# Designing a minibinder for a DUF2849 domain-containing protein

The target is a bacterial DUF2849 domain-containing protein.

Target sequence: MNTKATKKLVREGDLVAEVEVNLVEAEGGWAPYLSRDDANKLDDVRDALRAGDVKRASTLASRVYRLTPVTA

Starting binder sequence: SKKKELKKLLLKISKSSRNRRRVKELIKRISEKKAKKMLKVFKKHYEEGLASKEKLELAFINFKYDPNFDFESFLN

The predicted pose of the binder on its target:
Amino acid sequence: MNTKATKKLVREGDLVAEVEVNLVEAEGGWAPYLSRDDANKLDDVRDALRAGDVKRASTLASRVYRLTPVTA
Amino acid sequence: SKKKELKKLLLKISKSSRNRRRVKELIKRISEKKAKKMLKVFKKHYEEGLASKEKLELAFINFKYDPNFDFESFLN
């Protein structure tokens, strides 16, 4: 079974988490797909961001950003 | 509506509270047109026994996280 490392962005409000996942390569050269475990990881990150728990989000994600407007 | 029918089917397929929450979130944002296509494909595979509940869940999960995911090709 081959996997492809990639990063997914999860945004809640002004926070964005960068989450590393390993997409599973389908038989016959179809587009890679998200495993159940990685989907659960993305949901856990989203839940942490939604709760404002930046510490937990940072534990699960590779990086967490706080967005600020450039100018009005 | 097709969104209500799709919601009912996806909730019947879902095994966990996490997937039931994913269903509710998808239904809020999915267009009626895409819901019609998804219902047709998922209903056929479910009622005719062409895909397991586990595979149907995986296809749904991927579509939730990627609106361009081709669930029809994945299930065939």

The structures described here, and the binding outcomes drawn from them, are computed rather than measured.

## Around the target's Trp30 and Asp43

Trial 1. What would you expect the binder substitution S73V to do to binding strength?

Prediction: Probably nothing. The binder's loop residue Ser73 only grazes target Trp30. Valine rests against the ring, but brings no clear benefit. The starting design remains the parent sequence, the best so far, on which the next trial builds.

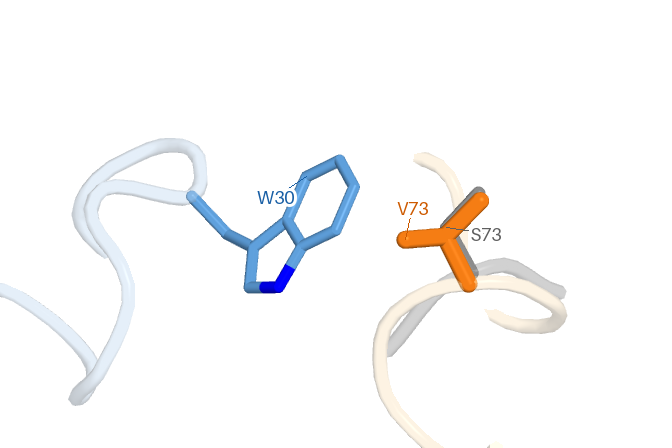
S73V beside target Trp30, with the old side chain gray, the new one orange and the target blue. Throughout, dashed lines are the polar contacts of just the one model drawn; the text goes by what most predictions agree on, which may be fewer bonds.

Trial 2. Is binding worse or better with R22K?

Prediction: Worse. Arg22, in binder helix 2, forms a salt bridge with target Asp43 and hydrogen bonds to Asn40 and the Ala39 backbone. Lysine keeps the first two but loses the backbone bond, and binder Arg18 and Glu25 also lose polar contacts. Arginine's broad, branched tip may support this network better than a single amine.

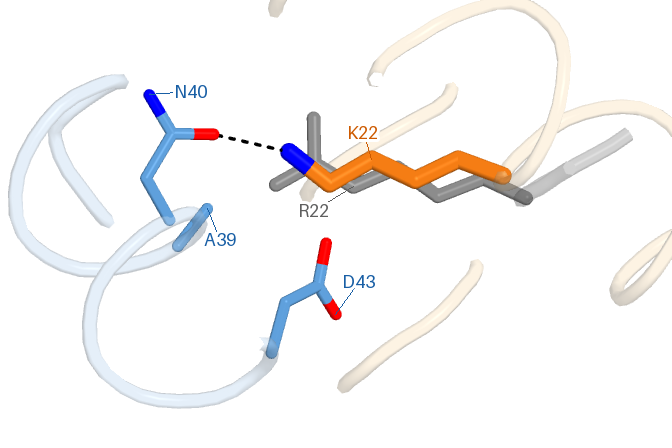
R22K with target Ala39, Asn40 and Asp43.

Trial 3. Relative to the parent sequence, is Y65N a tighter or looser binder?

Prediction: Tighter. Tyr65, in binder helix 4, lies against target Leu34 and Leu42 and hydrogen-bonds to Asp43 and Arg46. Asparagine keeps only the Leu34 and Arg46 contacts. Binder Arg18 gains a salt bridge with Asp43, though it and Arg22 each lose a hydrogen bond. The smaller side chain may leave Asp43 freer to pair with arginine. Y65N is carried forward.

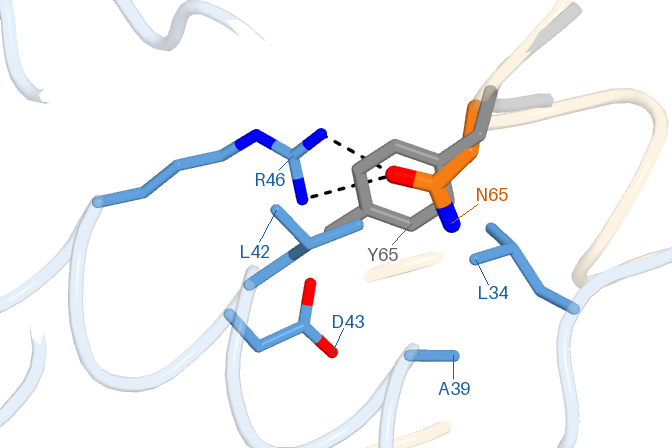
Y65N with target Leu34, Ala39, Leu42, Asp43 and Arg46.

Trial 4. What's the binding verdict on R22N/N62P?

Prediction: Unfavorable, with much weaker binding. In the parent sequence, Arg22 holds target Asn40 and Asp43, while Asn62 in helix 4 touches target Tyr33 and Leu34 and bonds to the Leu34 backbone. The variant cannot be placed reliably on the target. Losing a charge or putting proline in a helix could each be responsible.

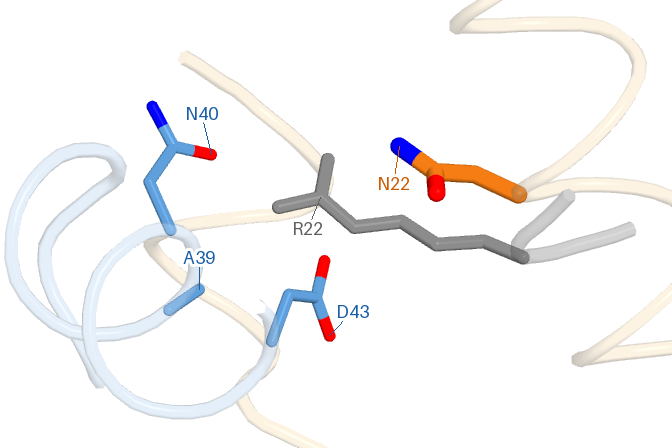
R22N, laid onto the parent's pose, near target Ala39, Asn40 and Asp43.

## Around the target's Tyr33 and Arg46

Trial 5. What, if anything, should F69E do to binding?

Prediction: Probably weaken it greatly. The binder's loop residue Phe69 leans on target Tyr33, whereas glutamate finds no lasting partner. A new contact between binder Ile61 and target Ala39 does not compensate. A carboxylate seems a poor replacement for a ring on this aromatic surface.

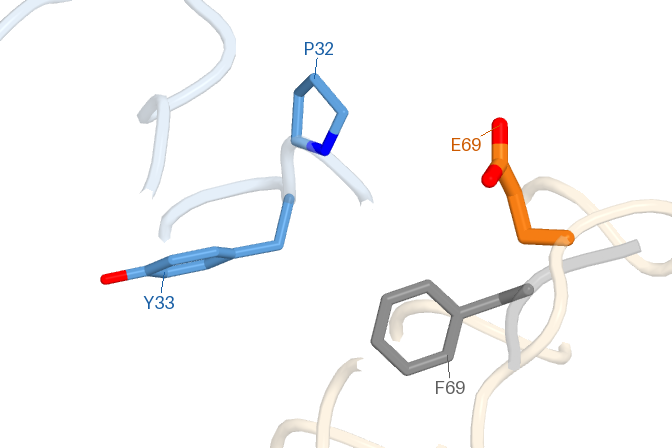
F69E with target Pro32 and Tyr33.

Trial 6. Does K64Y make binding worse or better?

Prediction: Better. Lys64, in binder helix 4, puts a positive charge near target Arg46. Tyrosine only brushes Asp43 and Arg46, so relief of repulsion is a plausible explanation. Binder Glu57 also settles against target Arg36. K64Y joins the parent sequence.

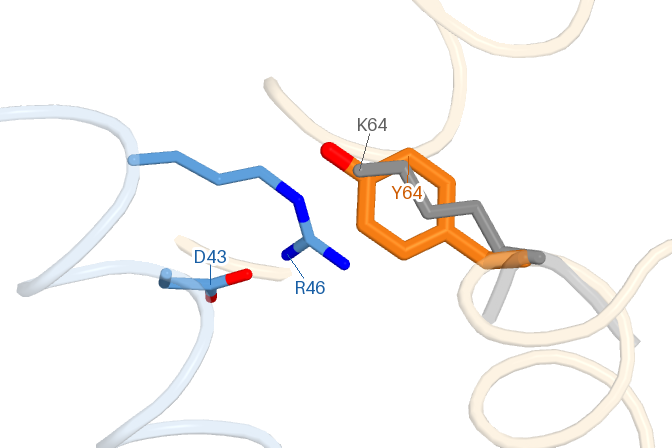
K64Y with target Asp43 and Arg46.

Trial 7. Does F69W bind more tightly or loosely than the parent sequence?

Prediction: Neither; affinity is about the same. Tryptophan preserves the contact with target Tyr33 and, having a ring NH to donate, adds a hydrogen bond to the Pro32 backbone. The extra bond brings no evident gain, and Phe69 stays.

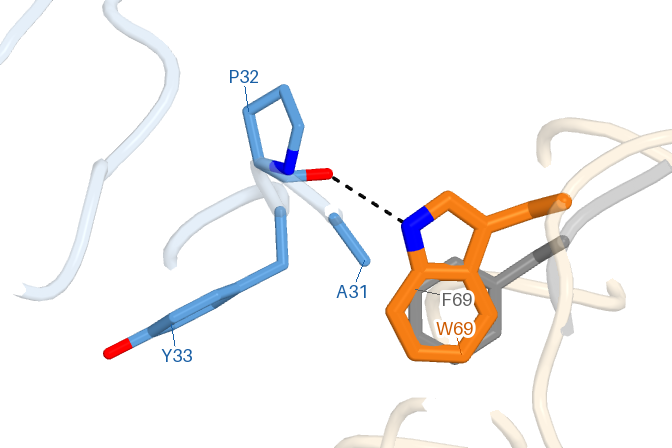
F69W with target Ala31, Pro32 and Tyr33.

Trial 8. What's the verdict on I61W/Y64R?

Prediction: Unfavorable, with far weaker binding. In binder helix 4, Trp61 presses on target Arg36 and Ala39, which isoleucine hardly reaches. Arg64 pairs with target Asp43 but sits near the positive Arg46 and Arg50. Meanwhile, binder Arg18 loses its hold on target Asn40 and Asp43. Crowding, repulsion or competition for Asp43 could contribute, and the trial does not separate them.

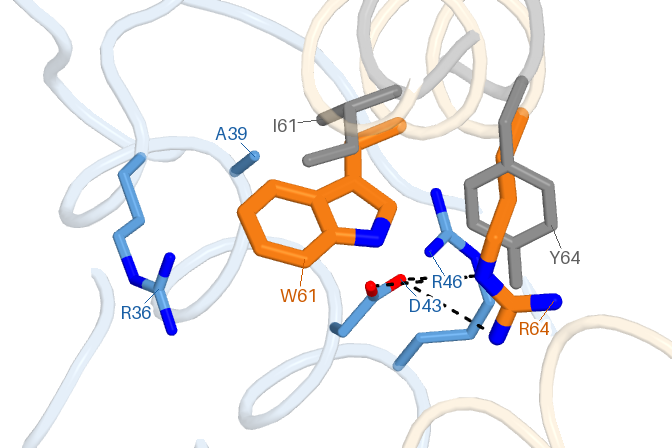
I61W/Y64R with target Arg36, Ala39, Asp43 and Arg46.

## The target helix from Arg36 to Asp44

Trial 9. How would you expect E57K to affect binding?

Prediction: Probably weaken it sharply. Glu57, in binder helix 4, lies against target Arg36 and forms a salt bridge with it. Lysine puts a like charge there, and the backbone hydrogen bond from binder Glu54 to Arg36 disappears too. Turning attraction into repulsion is the likely cause.

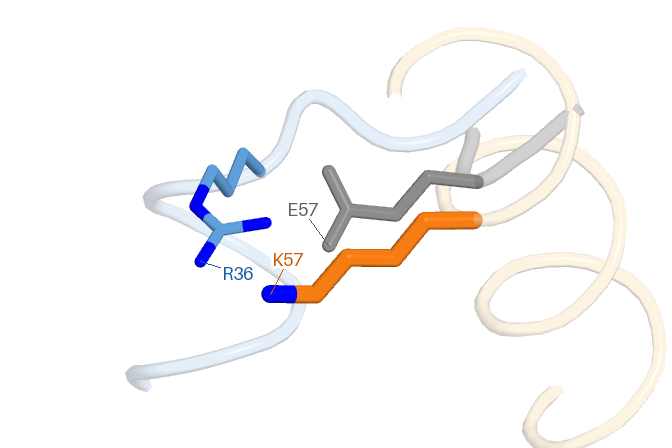
E57K with target Arg36.

Trial 10. Is binding worse or better with R22Y?

Prediction: Much worse. The variant has no dependable bound arrangement, so its contacts are unknown. Neutral tyrosine cannot reproduce Arg22's salt bridge with target Asp43, which may explain part of the loss.

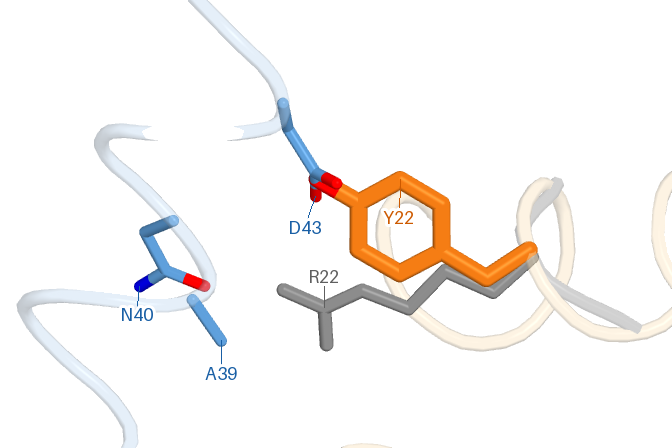
R22Y, laid onto the parent's pose, near target Ala39, Asn40 and Asp43.

Trial 11. Is E54D a tighter or looser binder than the parent sequence?

Prediction: Neither; affinity roughly matches. Position 54, in binder helix 4, bonds to target Arg36 through its backbone, which probably explains why a shorter acidic side chain serves equally well. Glu54 stays.

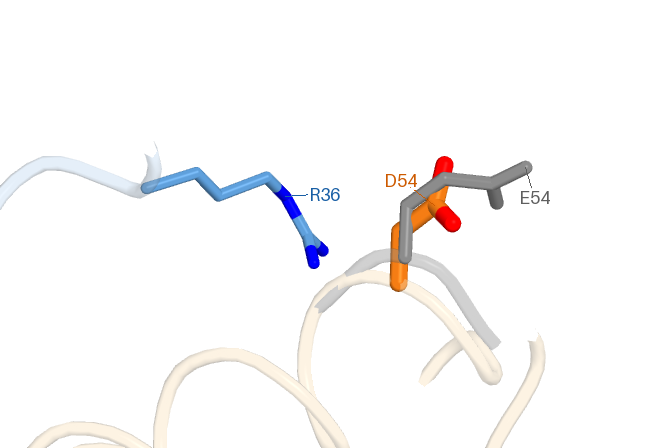
E54D with target Arg36.

Trial 12. What's the binding verdict on R18K/R22Y?

Prediction: Unfavorable, with much weaker binding. In binder helix 2, Arg18 and Arg22 both engage target Asn40 and Asp43, and Arg18 also pairs with Asp44. No trustworthy placement emerges once they are replaced. R22Y already has that effect alone, so the cost of R18K is unknown.

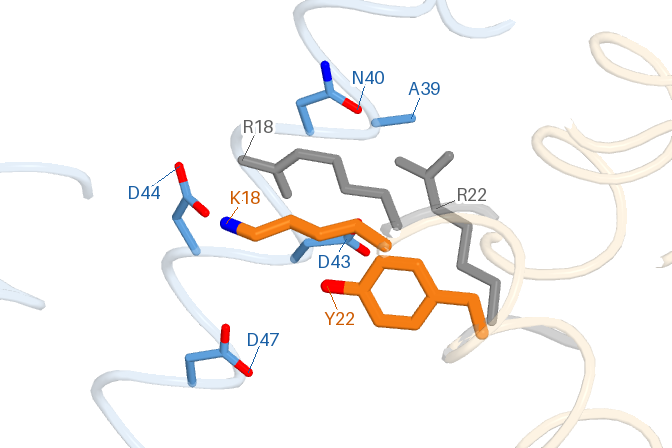
R18K/R22Y, laid onto the parent's pose, near target Asn40, Asp43, Asp44 and Asp47.

## The target's Trp30 loop and the periphery

Trial 13. What would you expect from F69W/F74G?

Prediction: Probably stronger binding. The binder's loop residue Phe74 lies against target Trp30 and Tyr33, while glycine only skims Gly29 and Trp30. Binder Trp69 now contacts both target rings and bonds to the backbones of Ala31 and Pro32. Binder Lys55, Leu58 and Ala59 also close around Trp30. Since F69W alone changes little, removing Phe74 may make room for this arrangement, though F74G is not tested alone. Both substitutions are carried forward.

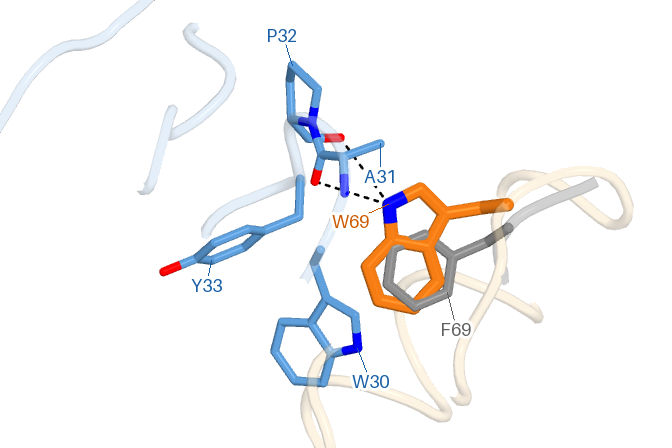
F69W with target Trp30, Ala31, Pro32 and Tyr33.

Trial 14. Is binding worse or better with E25A/Y64L?

Prediction: Neither; essentially unchanged. Alanine removes the salt bridge from binder helix 2 to target Arg50, and leucine gives up Tyr64's faint contacts with target Asp43 and Arg46. Unless the effects cancel, that bridge is dispensable and position 64 accepts another uncharged residue. Neither substitution is kept.

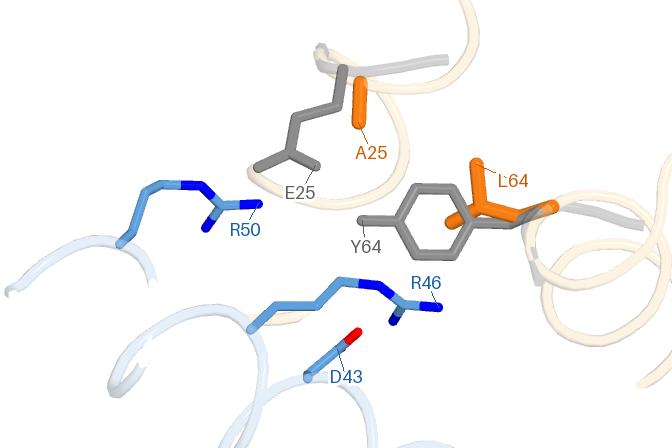
E25A/Y64L with target Asp43, Arg46 and Arg50.

Trial 15. Compared with the parent sequence, is L75F tighter or looser?

Prediction: Neither; affinity is similar. Leucine and phenylalanine both rest on target Trp30 from this binder loop position, suggesting that either hydrophobic side chain suffices. Leu75 stays.

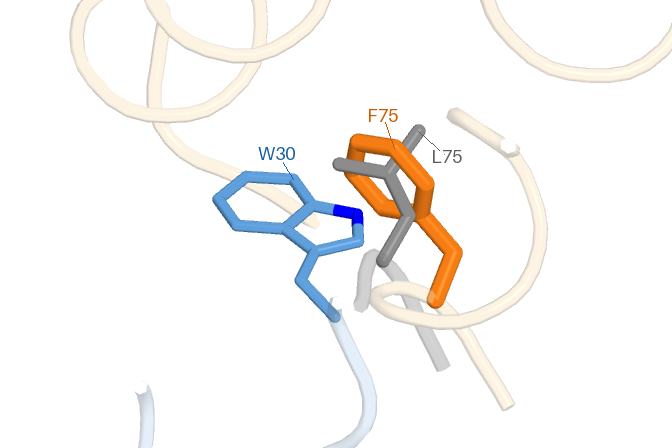
L75F with target Trp30.

Trial 16. What's the verdict on H45I/L75F?

Prediction: Indifferent, with no real change. Phe75 again takes over leucine's contact with target Trp30. Position 45, in binder helix 3, has no persistent target contact as either histidine or isoleucine. The parent sequence stands.

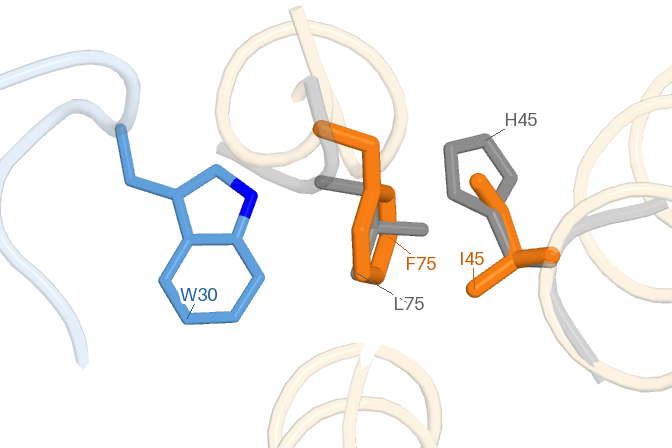
H45I/L75F with target Trp30.

Trial 17. What should A59K/N62W do to binding strength?

Prediction: Probably weaken it severely. In binder helix 4, Ala59 sits against target Trp30, and Asn62 fits beside target Tyr33 and Leu34, bonding to the latter's backbone. The variant has no reliable docked position. Both replacements are larger and may not fit, but neither can be blamed individually.

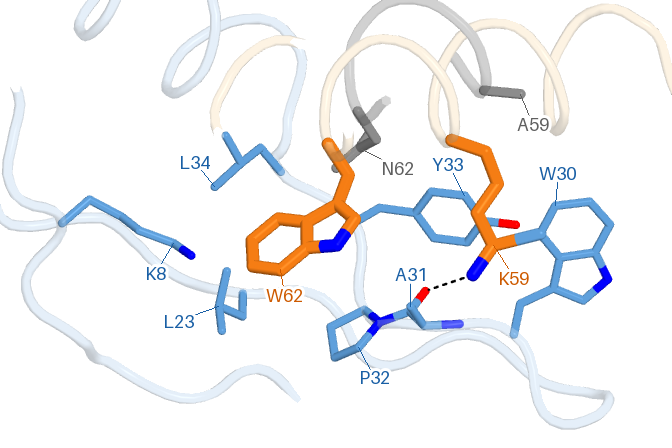
A59K/N62W with target Lys8, Leu23 and the loop from Trp30 to Leu34.

Trial 18. Does N65Q/W69G make binding worse or better?

Prediction: Far worse. Binder Gln65 keeps asparagine's contacts and adds target Ala39, Leu42 and Asp43, while binder Arg18 loses its bridge to Asp43. Glycine gives up Trp69's hold on the target loop, and binder Leu58 and Ala59 leave Trp30. Losing the ring is a plausible cause, as with F69E, but glutamine may contribute.

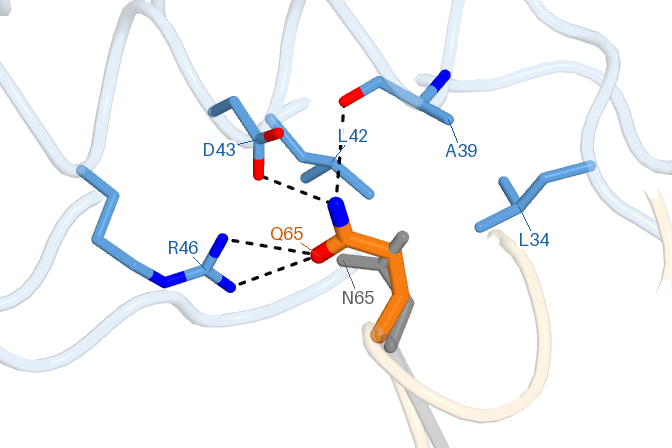
N65Q with target Leu34, Ala39, Leu42, Asp43 and Arg46.

Trial 19. Is K34E a tighter or looser binder than the parent sequence?

Prediction: Neither; affinity is about level. Position 34, in binder helix 3, makes no sustained target contact with either charge, which probably explains the tolerance. The substitution is not kept.

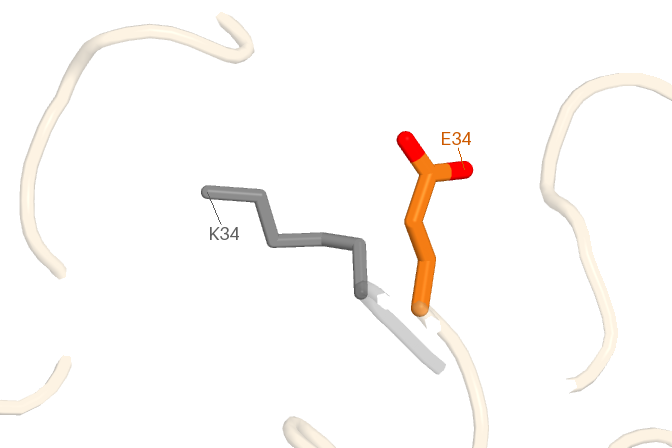
K34E, with no target residue close enough to draw.

## The whole interface

The best design comes from trial 13 and carries K64Y/Y65N/F69W/F74G. It is predicted to bind far better than the starting design.

Final binder sequence: SKKKELKKLLLKISKSSRNRRRVKELIKRISEKKAKKMLKVFKKHYEEGLASKEKLELAFINFYNDPNWDFESGLN

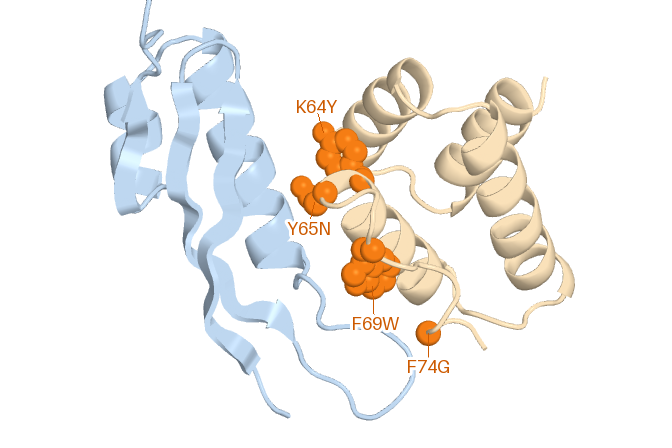
The final complex, with the target pale blue, the binder pale orange and side chains that differ from the start as orange spheres.

Along the target helix, the predictions favor complementary charges. Binder Arg18, Arg21 and Arg22 face target Asp43, Asp44 and Asp47, and even lysine falls short at position 22. Binder position 57 favors an acid opposite target Arg36, and position 64 an uncharged residue near target Arg46. At binder position 65, a compact asparagine is preferred to tyrosine despite touching less of the target.

At the target loop, the predictions favor an aromatic residue at binder position 69, ideally tryptophan paired with Gly74. Binder Lys55, Leu58, Ala59 and a hydrophobic residue at 75 then surround target Trp30, while binder Asn62 bonds to the target's Leu34 backbone.

They argue against replacing binder Arg22, placing positive charge at 57 or 64, or removing the ring at 69. Bulky residues at 59, 61 or 62 and proline at 62 also look risky, though each is tested only alongside another substitution.